Student: A tryptophan on one of the target's helices lies right under the nanobody. The target is a Panacea domain-containing protein from Demequina: MTDARDFDVAQRIYQKLGWVDSWKLQKLTYYAQAWSLAWTGRPIFADRLEAWADGPVAPTLFRVNKYGRDHIHDTRLPDADISRLEPNALAIVDEVVRFYGEFDKPALVNLTHGERPWRAAYQRGKNSLIESVDMYRFYSELAEIGGAVPSRPAMSVDVVNDDVFDAAFEAELPRWTRTLERLAQ

The starting nanobody, numbered sequentially like the target, is: QVQLQESGGGLVQAGGSLRLSCAASGRTFSNYVMGWFRQAPGKEREFVTAIGPRGGSTNYADSVKGRFTISRDNAKNTAYLQMNSLKPEDTAVYYCAGSLMLNGRILLEEVYWGQGTQVTVSS

Folding the sequences together gives this model.
């Protein structure tokens, strides 16, 4: 379970980098979610990510960070609260900033345009939802191939206290078992 | 692309033990629900046991409770089935299966099966 919002991630990005333009902020926020899914199977936030013409966008963050804030370089986002980010989420955001923070905005736009999660969503129509499963598949595969990718950070692993995973497993198991027996026919 | 490979099957006397392994390749394993199903000759494939992605929760078919133990080693991308007190009724091909768990949901569109390993329990 996560109470974190896309603008909480963006606030941490501002904390680490100072002001960055709104396009770069959007791409870094996207990559934080993408790598969280790839490394942990869990999102940082439940807010939507959409395929806009200039790459992935979190619309809630866009509305919060829209009204001329680039002109005054304001790094304080309304309603943002970094304390909603769990320690693992903070580690992921910080590594995304370390790896992608050196890219300028045209480079980040071009990079996301070349990646399946954005391309698949954009082909379904402008502003279409970027599917979490597409992000997981693409970035986990990218990590397995190796090369120029972020490094998985040291993260808290507490299997005994990961009650959310255990509860989800128990809730989903009857559906899984029934379906797999049917598919084996 | 994920591939599952079972090993450890064979012939064993009633009352004996076997340990099956299911090695996964191609992806990080720690986000997968893993389980074992079995199919005796002339019968439908049936659920035996499953383990959650992080290993903290398990489930067993009634017919194997107390005799079988599922475990996993995510560092080795491998799930295990320890089978004790084997009975002739346990004779079957045992299949490892896996599905991704993402955002608290098991993706039923992505199901991976191993090739199966034969377990034969003689009386």
């Amino acid at each position: 379970m996560t109470d974190a919002r896309d603008f909480d991630v963006a606030q941490r990005i501002y904390q680490k980098l100072g002001w960055v333009d709104s396009w770069k902020l959007q791409k870094l926020t996207y990559y934080a979610q993408a790598w969280s899914l790839a490394w942990t199977g869990r999102p940082i936030f439940a807010d939507r990510l959409e395929a806009w013409a200039d790459g992935p966008v979190a619309p809630t963050l866009f509305r919060v960070n829209k009204y001329g804030r680039d002109h005054i370089h304001d790094t304080r986002l309304p309603d943002a609260d970094i304390s909603r980010l769990e320690p693992n989420a903070l580690a992921i955001v910080d590594e995304v900033v370390r790896f992608y923070g050196e890219f300028d905005k045209p480079a980040l736009v071009n990079l996301t345009h070349g990646e399946r999660p954005w391309r698949a969503a954009y082909q379904r129509g402008k502003n279409s939802l970027i599917e979490s499963v597409d992000m997981y598949r693409f970035y986990s595969e990218l990590a397995e191939i190796g090369g120029a990718v972020p490094s998985r950070p040291a993260m808290s692993v507490d299997v005994v206290n990961d009650d959310v995973f255990d509860a989800a497993f128990e809730a989903e198991l009857p559906r899984w078992t029934r379906t797999l027996e049917r598919l084996a026919q | 692309q994920v591939q599952l490979q079972e090993s450890g099957g064979g012939l064993v006397q009633a009352g004996g033990s076997l340990r099956l392994s299911c090695a996964a390749s191609g992806r990080t394993f720690s986000n997968y629900v893993m389980g074992w199903f079995r199919q005796a000759p002339g019968k439908e494939r049936e659920f035996v046991t499953a383990i959650g992605p992080r290993g903290g929760s398990t489930n067993y078919a009634d017919s194997v409770k107390g005799r079988f133990t599922i475990s996993r080693d995510n560092a080795k991308n491998t799930a295990y089935l320890q089978m004790n007190s084997l009975k002739p009724e346990d004779t079957a091909v045992y299949y490892c299966a896996g599905s991704l768990m993402l955002n608290g949901r098991i993706l039923l569109e992505e199901v991976y099966w191993g090739q199966g390993t034969q377990v034969t329990v003689s009386s």

What surrounds that tryptophan?

Tutor: It is the target's W176, flanked along the helical surface by F165, F169 and L180, and covered by binder V33, F37 and S99. Binder CDR3 also reaches a second target patch around Y136. All structures and binding changes here are predicted, not measured. Each mutant is compared with the template, the best design so far.

Student: What about T to L at position 28, P to T at 53 and N to A at 59?

Tutor: Together they are predicted to be harmless. In CDR1, L28 trades hydrogen bonds with target E144 for contact with target T40 and Y136, while both CDR2 positions loosen their hold. Gains and losses may cancel.

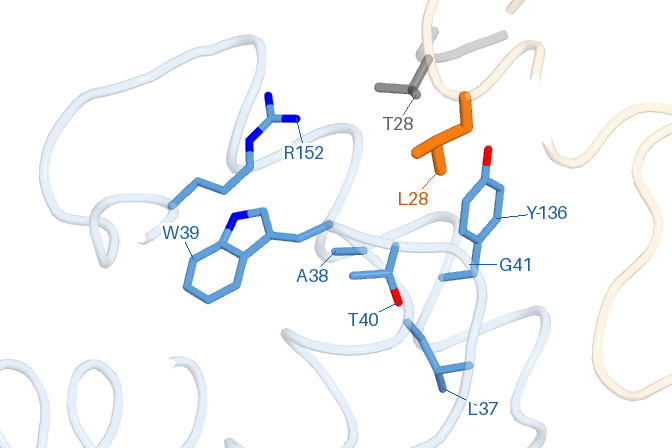
T to L at position 28 near target T40 and Y136, with the old side chain gray, the new orange and target residues blue. Dashes in these pictures mark polar contacts in a single prediction; only those that persist from model to model count as bonds in the text.

Student: And T to L at 28 with S to G at 57 and N to D at 103?

Tutor: Predicted affinity hardly moves. Binder G57 loses the hydrogen bond to target E170, and D103 swaps a backbone bond with target G41 for a bond to target S132. The template stays.

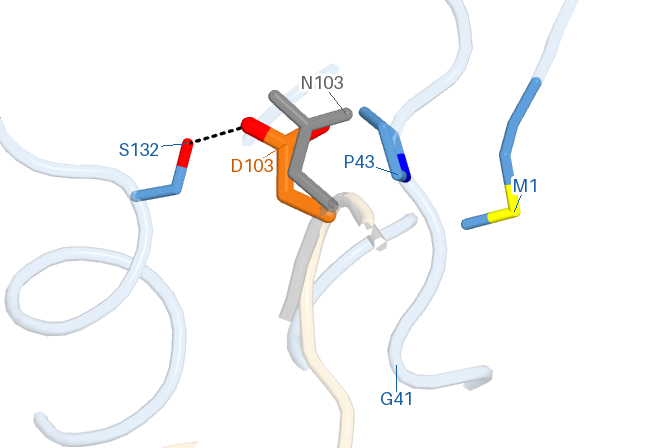
N to D at position 103, with target G41, P43 and S132.

Student: N to D at position 31, plus L to F at 108?

Tutor: Predicted affinity decreases sharply, and the complex cannot be modelled reliably. Binder L108 lay against target R175, W176 and T179, where a ring may not fit, but the new charge in CDR1 could also be responsible.

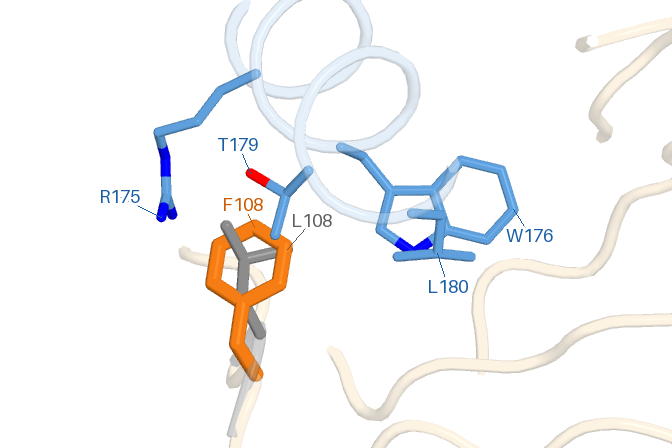
L to F at position 108, with target R175, W176 and T179.

Student: S to M at position 99 alone?

Tutor: That is predicted to be very harmful, leaving no trustworthy binding arrangement. Binder S99 touches and hydrogen-bonds to target W176, and methionine is probably too large there.

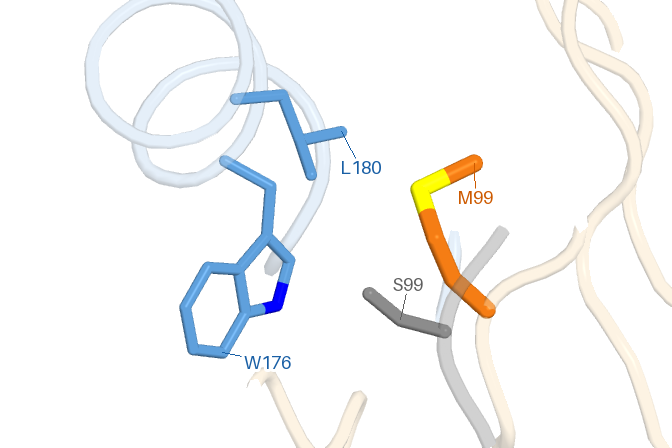
S to M at position 99, with target W176 and L180.

Student: T to Q at position 58?

Tutor: The change is predicted to be harmless. Both side chains only graze target F169, so this CDR2 position seems peripheral.

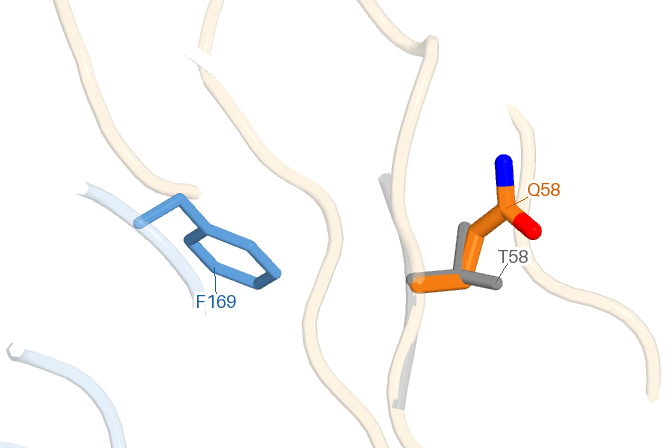
T to Q at position 58, with target F169.

Student: G to L at position 104?

Tutor: Predicted affinity increases. The CDR3 glycine made little contact, whereas leucine nestles against target R42, V164, F165 and A168, apparently filling a largely hydrophobic gap. This becomes the template.

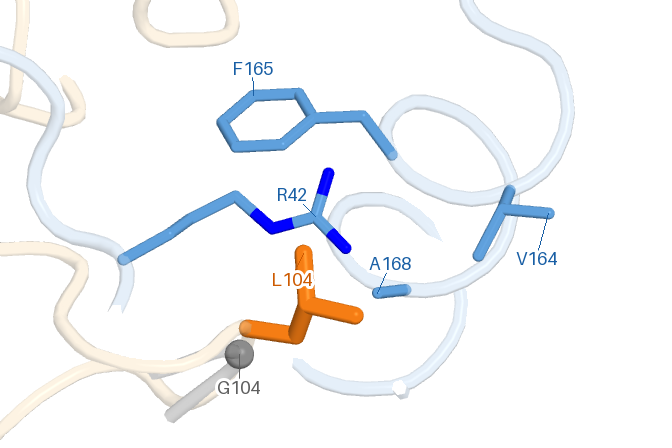
G to L at position 104, with target R42, V164, F165 and A168.

Student: N to D at position 103 with V to T at 111?

Tutor: The pair is predicted to be helpful, and both join the template. Binder D103 still meets target G41 and P43, and T111 still meets target L180, so their contacts don't explain the gain. Elsewhere, binder N31 and Y32 gain contacts with target G41 and Y136, respectively.

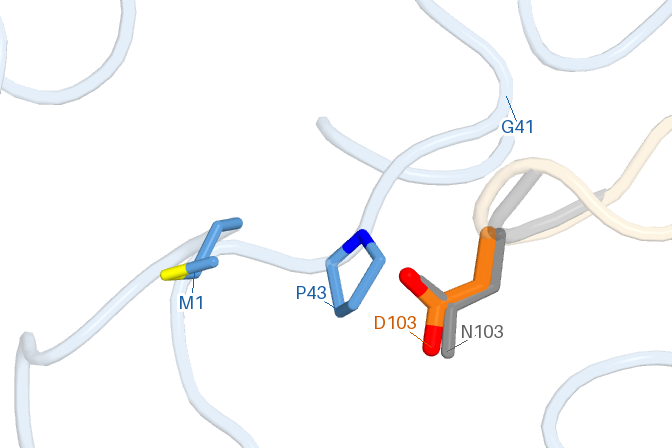
N to D at position 103, with target G41 and P43.

Student: N to S at position 31, R to E at 54 and E to A at 110?

Tutor: A large decrease in predicted affinity follows, with the binder's placement uncertain. Alanine cannot keep binder E110's salt bridge to target R137, and E54 brings negative charge toward target D162 and D166. Either could matter, as could shrinking position 31.

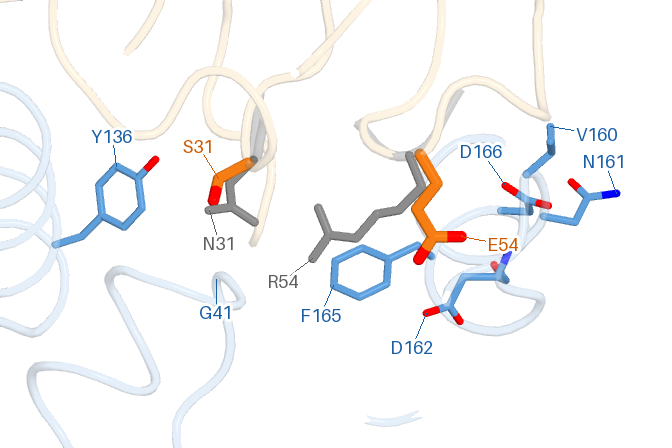
R to E at position 54 and N to S at 31, laid onto the earlier pose, with target G41, Y136, D162 and F165.

Student: N to W at position 31?

Tutor: It is predicted to be strongly harmful. The ring reaches target T40 and F165 but leaves Y136, and binder R27 loses its bonds to target S140 and E141. The bulk may displace CDR1 in this template.

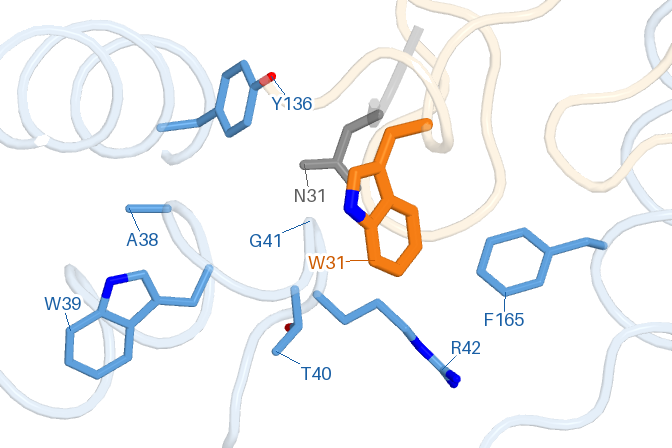
N to W at position 31, with target T40, G41, Y136 and F165.

Student: L to F at position 104 and I to A at 106?

Tutor: Predicted affinity decreases steeply, and no dependable complex emerges. Phenylalanine may overfill the gap beside target F165, while alanine would cover less of target E172 and W176. The two effects can't be separated.

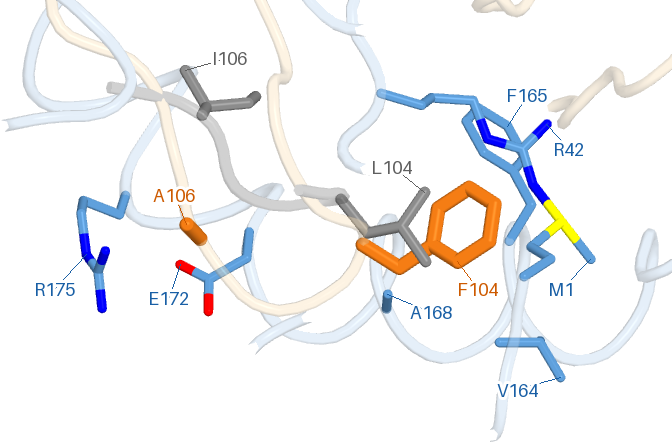
L to F at position 104 and I to A at 106, with target V164, F165, A168 and E172.

Student: R to K at position 27 with S to H at 99?

Tutor: These are predicted to be very harmful. Binder K27 keeps the charge but loses the salt bridge to target E141 and the hydrogen bond to S140. Binder H99 still bonds to target W176, though its size may be a problem.

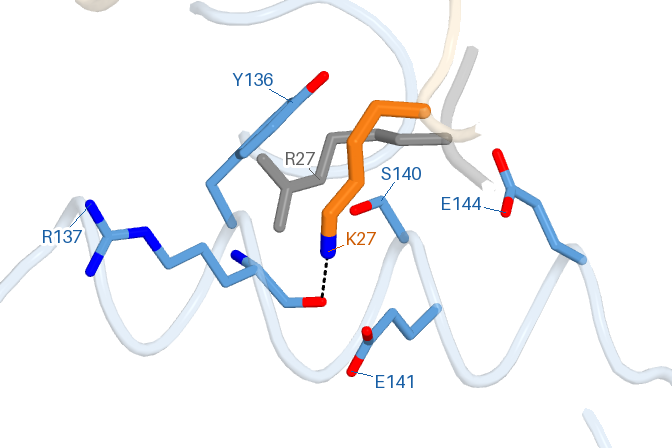
R to K at position 27, with target R137, S140 and E141.

Student: G to A at position 52 and S to N at 99?

Tutor: Predicted affinity decreases. Binder A52 gains contact with target F169 and N99 keeps the bond to target W176, yet binder R27 loses several contacts. Methionine, histidine and asparagine all outsize serine, which suggests limited room at 99, although only methionine is tested alone.

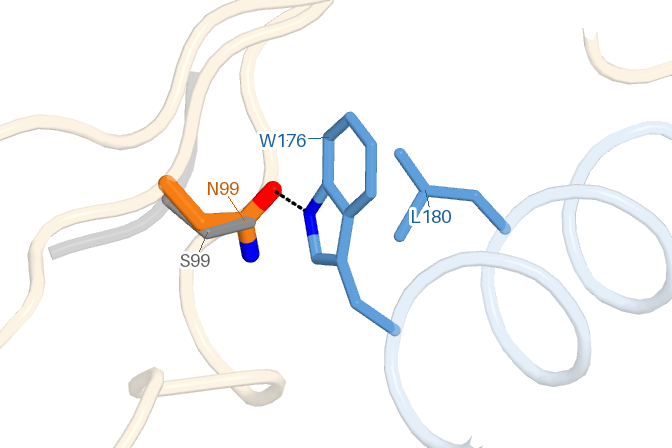
S to N at position 99, with target W176 and L180.

Student: P to L at position 53?

Tutor: This one is predicted to be harmful. Leucine makes more contact with target F165, but binder R27 again lets go of target S140 and E141. Perhaps proline's rigidity helps position the loops.

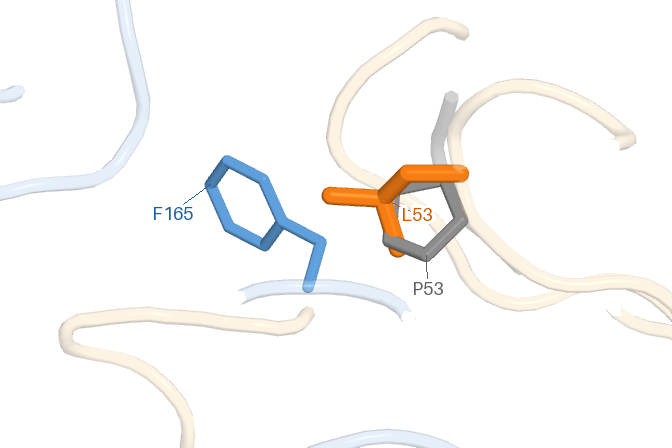
P to L at position 53, with target F165.

Student: T to E at position 58, N to I at 59 and L to D at 102?

Tutor: Predicted affinity decreases greatly, with no reliable fit. Binder L102 sat among target L37, V133 and Y136, and burying a charge among such groups is costly. That makes D102 the likeliest cause, though it isn't isolated.

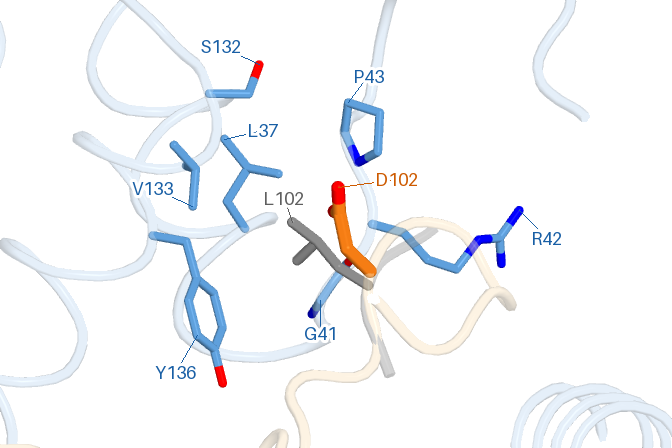
L to D at position 102, with target L37, V133 and Y136.

Student: L to I at position 107 with E to N at 110?

Tutor: The combination is predicted to be severely harmful. Binder I107 still touches target V133, but N110 offers target R137 only a hydrogen bond in place of a salt bridge. Binder R27 also loses its bridge to target E141, so weaker charge pairing is a plausible reason.

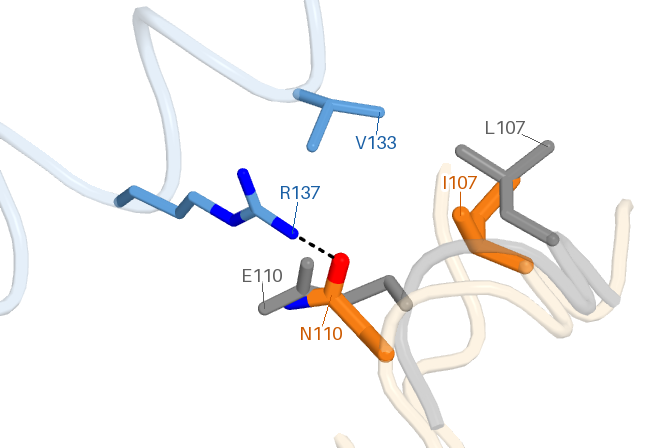
E to N at position 110 and L to I at 107, with target R137 and V133.

Student: N to W at position 31, I to L at 106 and L to I at 107?

Tutor: Predicted affinity increases, and all three enter the template. Binder W31 contacts target W39, T40, G41 and F165, while L106 stays against target E172 and W176, and I107 against V133. Unlike with W31 alone, binder R27 keeps its salt bridge to target E141. The CDR3 changes may help accommodate the ring, but no single change earns the credit.

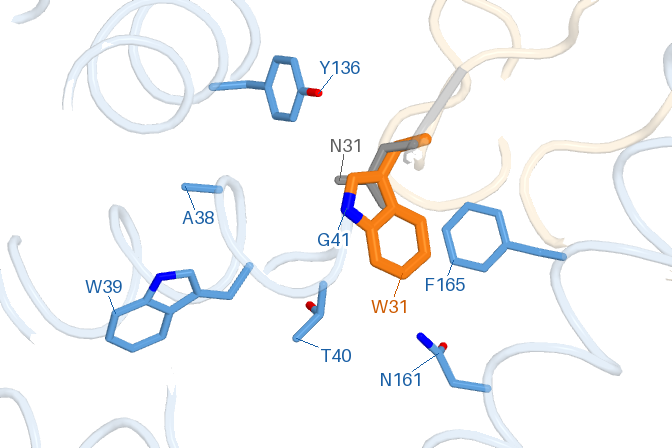
N to W at position 31, with target W39, T40, G41 and F165.

Student: L to F at position 100?

Tutor: It is predicted to be highly harmful. Binder F100 still touches target Y136, but binder T28 and Y32 lose their hold on that tyrosine, and M101 leaves target F169. The ring probably crowds its neighbours.

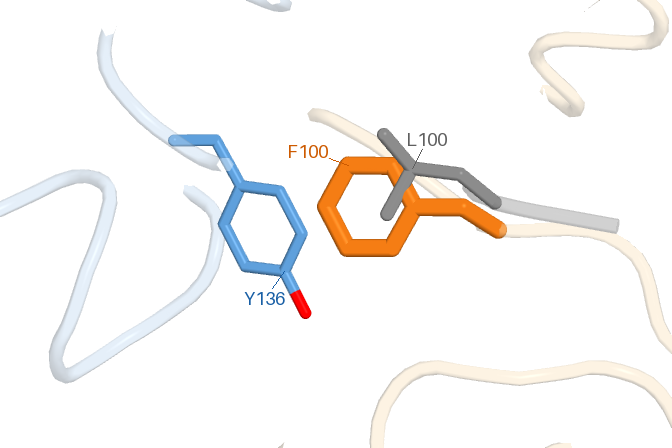
L to F at position 100, with target Y136.

Student: Which design is best overall?

Tutor: The template carrying W31, D103, L104, L106, I107 and T111. Its predicted affinity is far above the start's, and its interface is modelled with confidence: QVQLQESGGGLVQAGGSLRLSCAASGRTFSWYVMGWFRQAPGKEREFVTAIGPRGGSTNYADSVKGRFTISRDNAKNTAYLQMNSLKPEDTAVYYCAGSLMLDLRLILEETYWGQGTQVTVSS

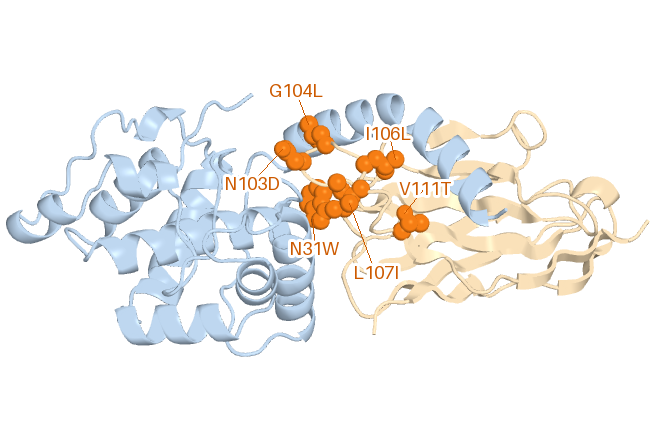
The final complex, with the target pale blue, the binder pale orange and side chains that differ from the start as orange spheres.

Student: So what does this target want?

Tutor: The predictions favor hydrophobic cover of the right size. Target W176 and L180 take the binder's framework aromatics, with small S99 and aliphatic L106 beside W176. The patch at target V164, F165 and A168 suits leucine at binder 104, the one gain traced to a single change. Around target Y136, they favor leucines at binder 100 and 102.

They also favor keeping two salt bridges, binder R27 to target E141 and binder E110 to target R137, and proline at binder 53. Tryptophan at binder 31 is favored only alongside L106 and I107. Avoid enlarging binder 99 or 100 and, less certainly, placing rings at 104 or 108 or a charge at 102.